A binder to this CYTH domain-containing protein from Flavobacteriales faced a problem of mixed chemistry. The site spread hydrophobic side chains across strands and a helix, bordered by acidic residues and the chain's amino terminus. The nonpolar surface had to be covered without stranding polar groups away from water or a partner.

The target sequence: MPIEIERKYLVHKHLLPKLEVFQYHSIIQGYLSSDPNLTIRIRLKNNKAFLTFKGKTTGISRTEIEIPVDVSVADELISSFELKTLVKKRYLIPFEEILIELDVFEGPLQGLILAEIELKSEGQEIVLPDWIADDVSDREEYYNSNLINS

The starting design, a three-helix minibinder of 74 residues: MRRRSREERIDELADEILEQVKEQLKEILKDEEEAKDFIDFLNEFVDKNERLSDLIDRLLKEIIEFLEEFIRRR

All structures and binding outcomes here were computed, with no experimental measurement behind them. Each variant was built on the best design so far, called the baseline. Edited residues always belong to the binder, and their contact partners to the target.

## Variant 1: V21L+E34Y

Binder V21 rested against target I67, and E34 against target M1. Relative to the baseline, predicted binding deteriorated sharply. L21 kept its partner, but Y34 only grazed M1, which also lost contact with binder F38 and F41. Added bulk may have disturbed the fit, though neither edit was tested alone.

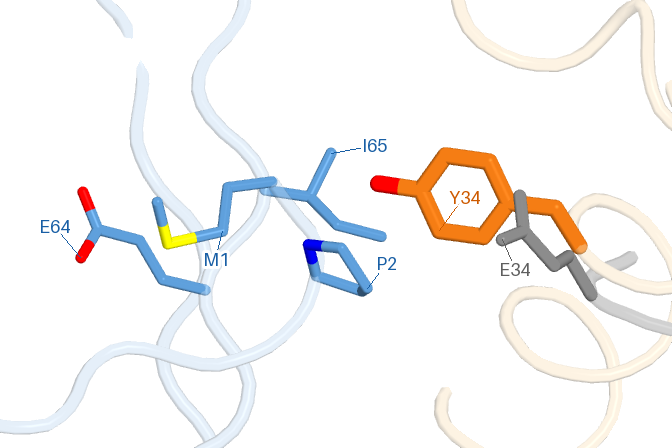
E34Y near target M1, P2, E64 and I65, with the old side chain gray, the new one orange and target residues blue. Dashes in these pictures mark polar contacts in a single prediction; the text follows the consensus of the predictions, so the two can differ.

## Variant 2: F45Y+L60S

Binder F45 touched target D35 and L38, and L60 also met L38. The computed change in binding was a large decrease. Y45 lay against target S33, L38 and I40, while S60 made no lasting contact. Both edits added hydroxyl groups, which probably suited this largely nonpolar patch poorly.

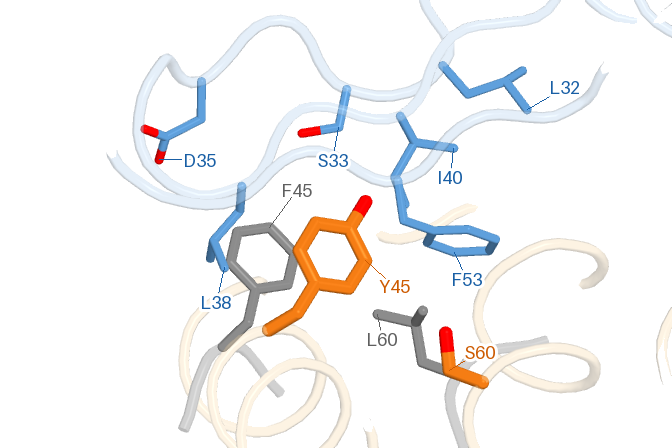
F45Y+L60S with target L32, S33, D35, L38, I40 and F53.

## Variant 3: I17A+L25Y

Binder I17 sat against target V73 and L77, and L25 against I67. This variant was predicted to bind much more weakly than the baseline. It could not be placed reliably on the target, so a cavity at A17 or crowding at Y25 remained conjecture.

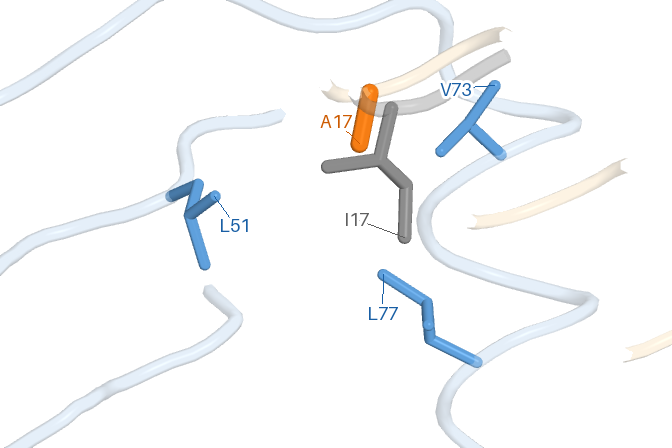
I17A with target L51, V73 and L77.

## Variant 4: Q24I

Q24, in the binder's first helix, lay over target I67 and P68. For predicted binding, Q24I was strongly detrimental. Isoleucine reached the same residues, so the contacts did not explain the loss.

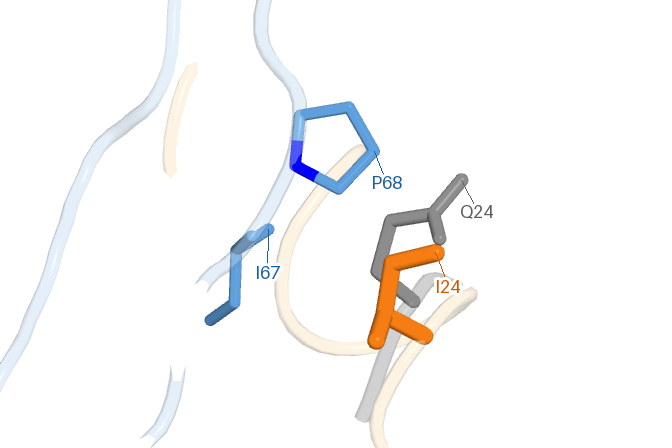
Q24I beside target I67 and P68.

## Variant 5: E34D

E34, in the binder's second helix, leaned on target M1. With E34D, modelled binding improved over the baseline, and the edit was carried forward. D34 formed a hydrogen bond to the M1 backbone, suggesting that the shorter side chain positioned its carboxylate better at the target's amino terminus.

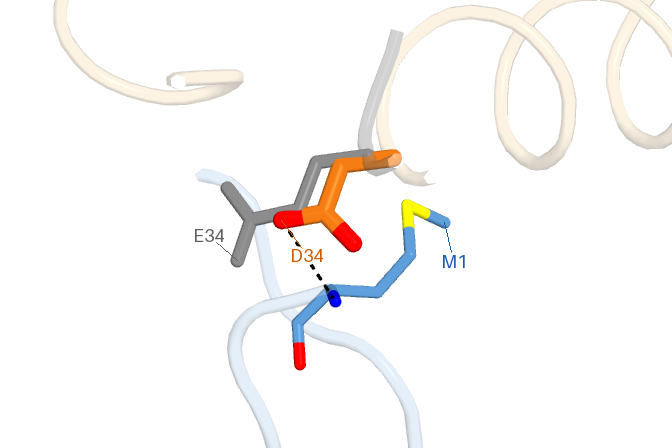
E34D beside target M1.

## Variant 6: E16R+L55F

Binder E16 touched target V73 and lay near the like charge of D70, while L55 met F81. The predicted change was an increase in binding, and both edits entered the baseline. R16 kept V73, formed a salt bridge with target E76 and hydrogen-bonded to S72. F55 covered L77 as well as F81. Better charge pairing, broader nonpolar contact or both could have been responsible.

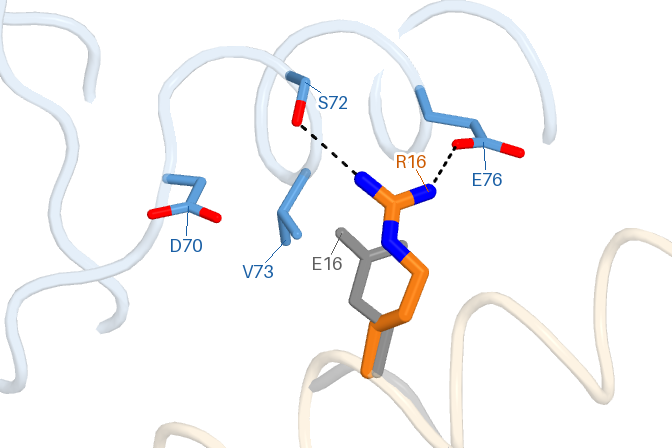
E16R among target D70, S72, V73 and E76.

## Variant 7: R6M+F55M

Binder R6 hydrogen-bonded to the backbone of target S80, and F55 covered L77 and F81. This variant was expected to bind more weakly than the baseline. M6 held no stable contact, M55 kept the ring's partners, and binder I10 parted from target F81. Looser packing around F81 was a plausible cause, but the edits were not separated.

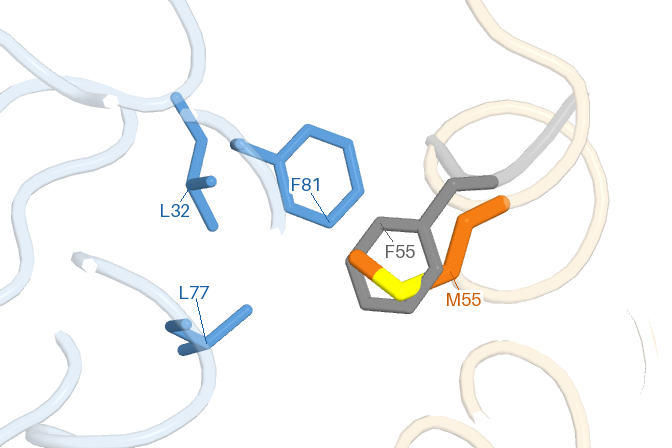
F55M with target L32, L77 and F81.

## Variant 8: L13F+F45Q

Binder L13 spanned target V73, E76 and L77, while F45 met D35, N37 and L38. For computed binding, the pair was highly detrimental. F13 retained only E76, Q45 lost D35, and binder R16 left target S72 and V73. The ring may have fitted poorly against the target helix, or glutamine may have covered L38 less well.

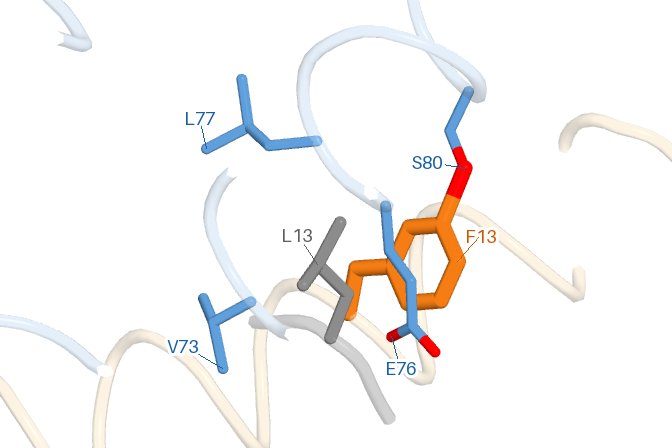
L13F with target V73, E76, L77 and S80.

## Variant 9: I17L

I17, in the binder's first helix, contacted target V73 and L77. Relative to the baseline, predicted binding improved, and I17L was retained. Leucine kept those partners and also reached L51 on a target strand. Because the two side chains are isomers, the gain probably came from shape, with the branch moved farther from the backbone.

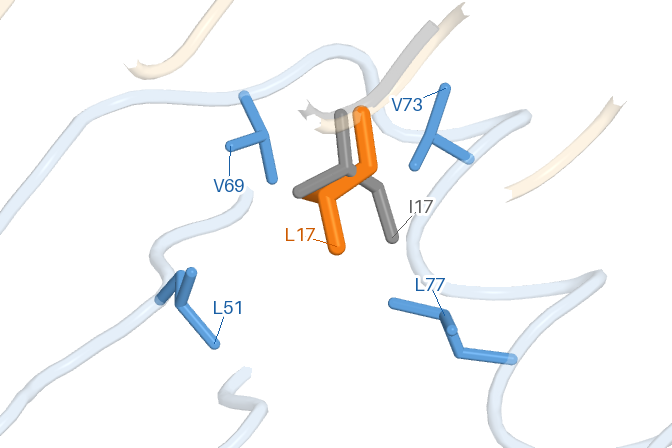
I17L among target L51, V69, V73 and L77.

## Variant 10: L29M

L29, in a binder loop, only brushed target I65. The computed change in binding was negligible, and the baseline stood. Methionine made equally marginal contact, apparently finding no more surface to cover.

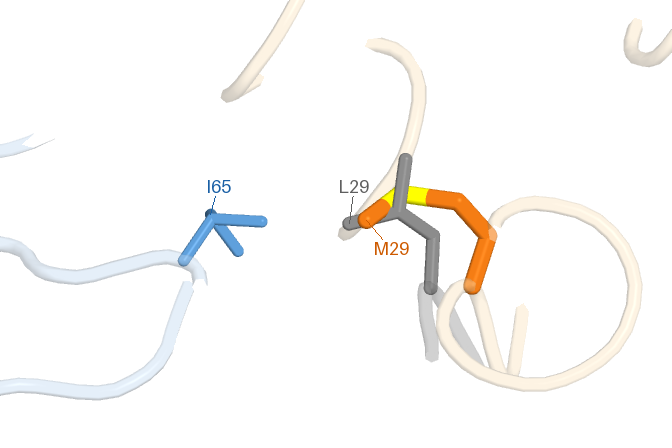
L29M near target I65.

## Variant 11: D37E+F41I

In the binder's second helix, D37 touched target M1, and F41 touched M1, L38 and G55. This variant was predicted to bind more strongly than the baseline and replaced it. E37 stayed on M1, while I41 met target T63 instead of the ring's partners. Binder Q20, I28 and L29 gained contact with target V69, I65 and M1, respectively, although binder F38 left M1 and F45 left N37. The interface seemed to have resettled, and neither edit could be credited alone.

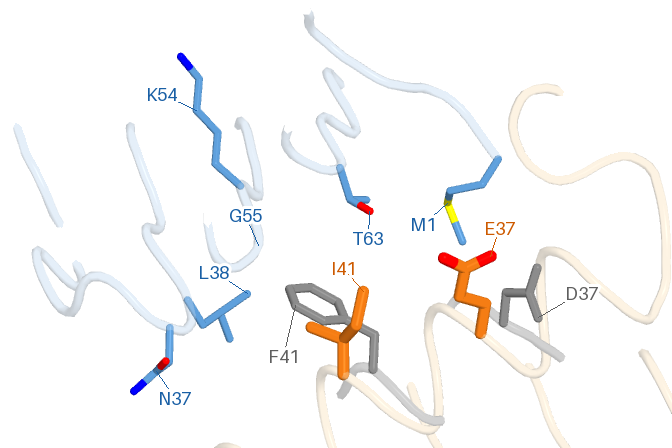
D37E+F41I with target M1, L38, G55 and T63.

## Variant 12: R6Y+Q24E

Binder R6 hydrogen-bonded to the target S80 backbone, and Q24 lay over I67 and P68. For predicted binding, the pair was essentially neutral and was not kept. Y6 preserved the hydrogen bond and E24 the packing, the latter perhaps because glutamate, unlike isoleucine, closely resembles glutamine in shape.

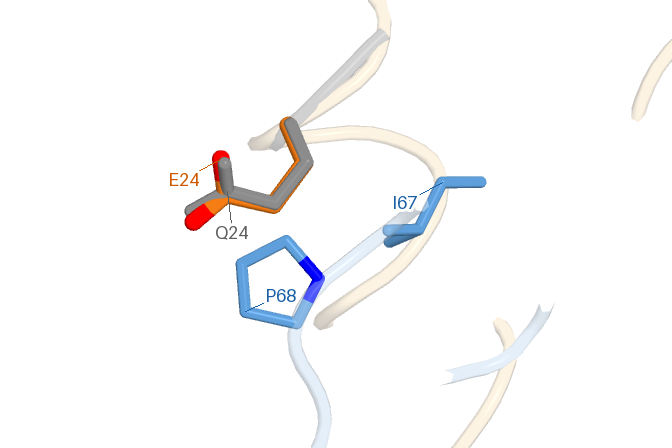
Q24E beside target I67 and P68.

## Variant 13: R6K

Binder R6 again began with its hydrogen bond to target S80. With lysine there, modelled binding persisted almost unchanged, and the baseline stayed. K6 scarcely reached S80, which suggested that this bond contributed little.

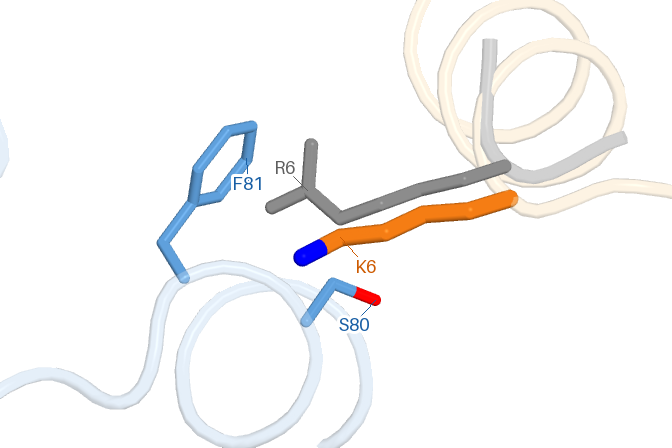
R6K near target S80 and F81.

## Variant 14: Q20V

Binder Q20 touched target V69 and hydrogen-bonded to the backbone and side chain of D70. The predicted change in binding was close to none, and glutamine remained. V20 lost those bonds and merely skimmed target I67, P68 and V69. The bonds may only have repaid the cost of removing their polar groups from water.

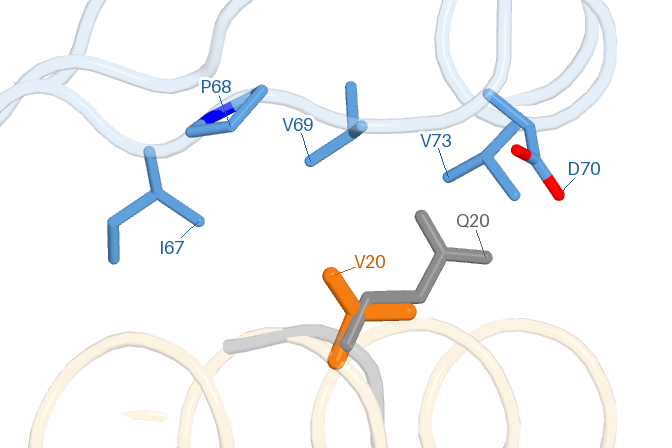
Q20V with target I67, P68, V69, D70 and V73.

## Variant 15: L59I

L59, in the binder's third helix, made glancing contact with target F53. This variant was expected to bind about as strongly as the baseline and was set aside. I59 had no consistent partner, but there had probably been little to lose.

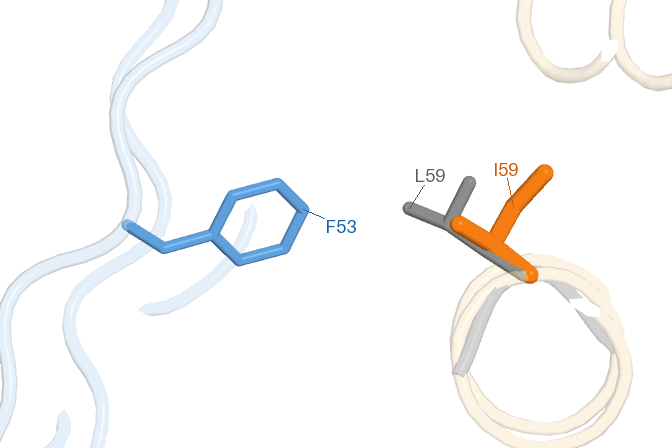
L59I near target F53.

## Variant 16: L17W+L29I

Binder L17 nestled among target L51, V73 and L77, and L29 met M1. For modelled binding, the pair was severely detrimental. W17 kept the same neighbours, while I29 only grazed target M1 and I65. Tryptophan may have been too large for the space, although the loop edit could also have contributed.

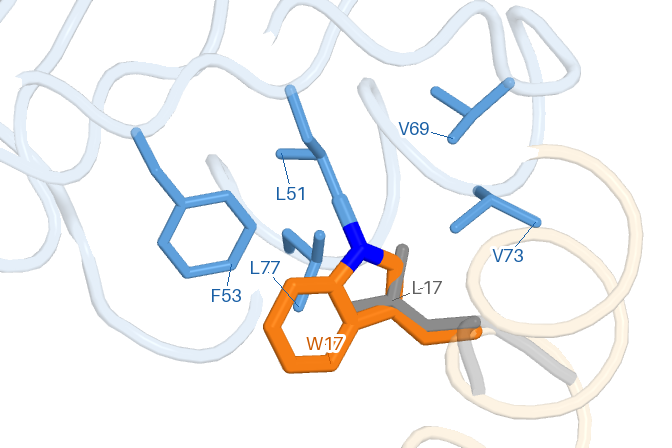
L17W among target L51, F53, V69, V73 and L77.

## Variant 17: I56L

I56, in the binder's third helix, rested on target L32. Relative to the baseline, predicted binding held roughly steady, and the edit was not adopted. L56 lightly brushed target L32, S33 and I40, perhaps trading close contact for diffuse contact of similar value.

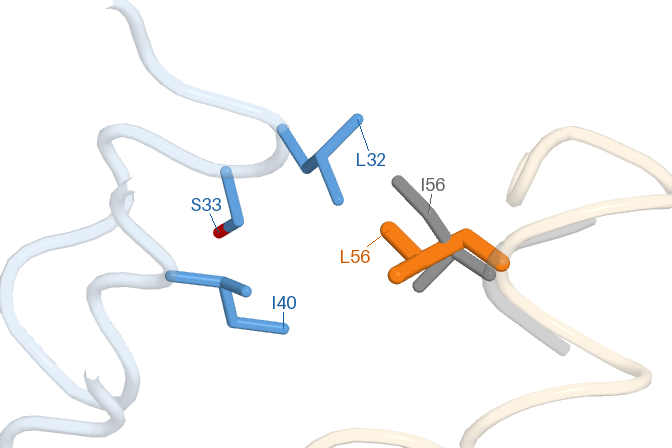
I56L with target L32, S33 and I40.

## The resulting design

The best design was variant 11, which carried E16R+I17L+E34D+D37E+F41I+L55F. It was predicted to bind far better than the start, and its interface was modelled with confidence.

Its sequence: MRRRSREERIDELADRLLEQVKEQLKEILKDEEDAKEFIDILNEFVDKNERLSDFIDRLLKEIIEFLEEFIRRR

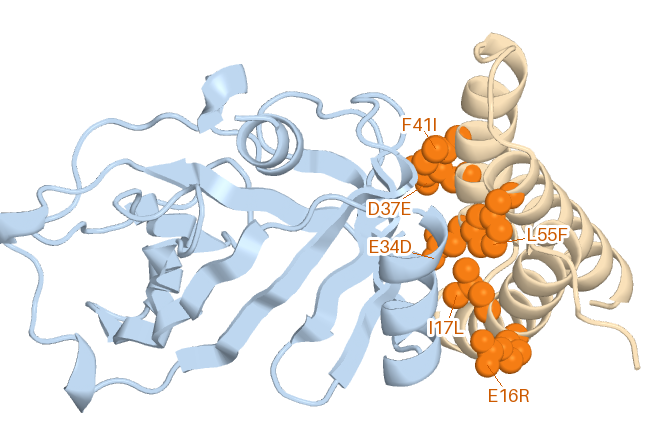
The whole final complex, with the target pale blue, the binder pale orange and side chains that differ from the start as orange spheres.

The predictions favored a nonpolar interface of closely fitted side chains. Binder L13 and L17 covered target V73 and L77, with L17 also reaching L51, and F55 spanned target L77 and F81. Binder V21, L25, I28 and F38 lined the strand bearing target I65 and I67, while F45 and L60 covered target L38. Many of these positions were edited only in pairs or not at all, so their individual needs remained less certain than the preference for leucine over isoleucine at 17.

Around this core, the predictions favored a short acid at binder position 34 for the target M1 backbone. Arginine at 16, facing target E76, was favored together with F55, as was E37 together with I41. Binder positions 6, 20, 29, 56 and 59 each tolerated a substitution. The changes to avoid were isoleucine at 24 and, on the evidence of paired edits, aromatic bulk at 13, 17, 25 or 34, alanine at 17, and more polar side chains at 45 or 60.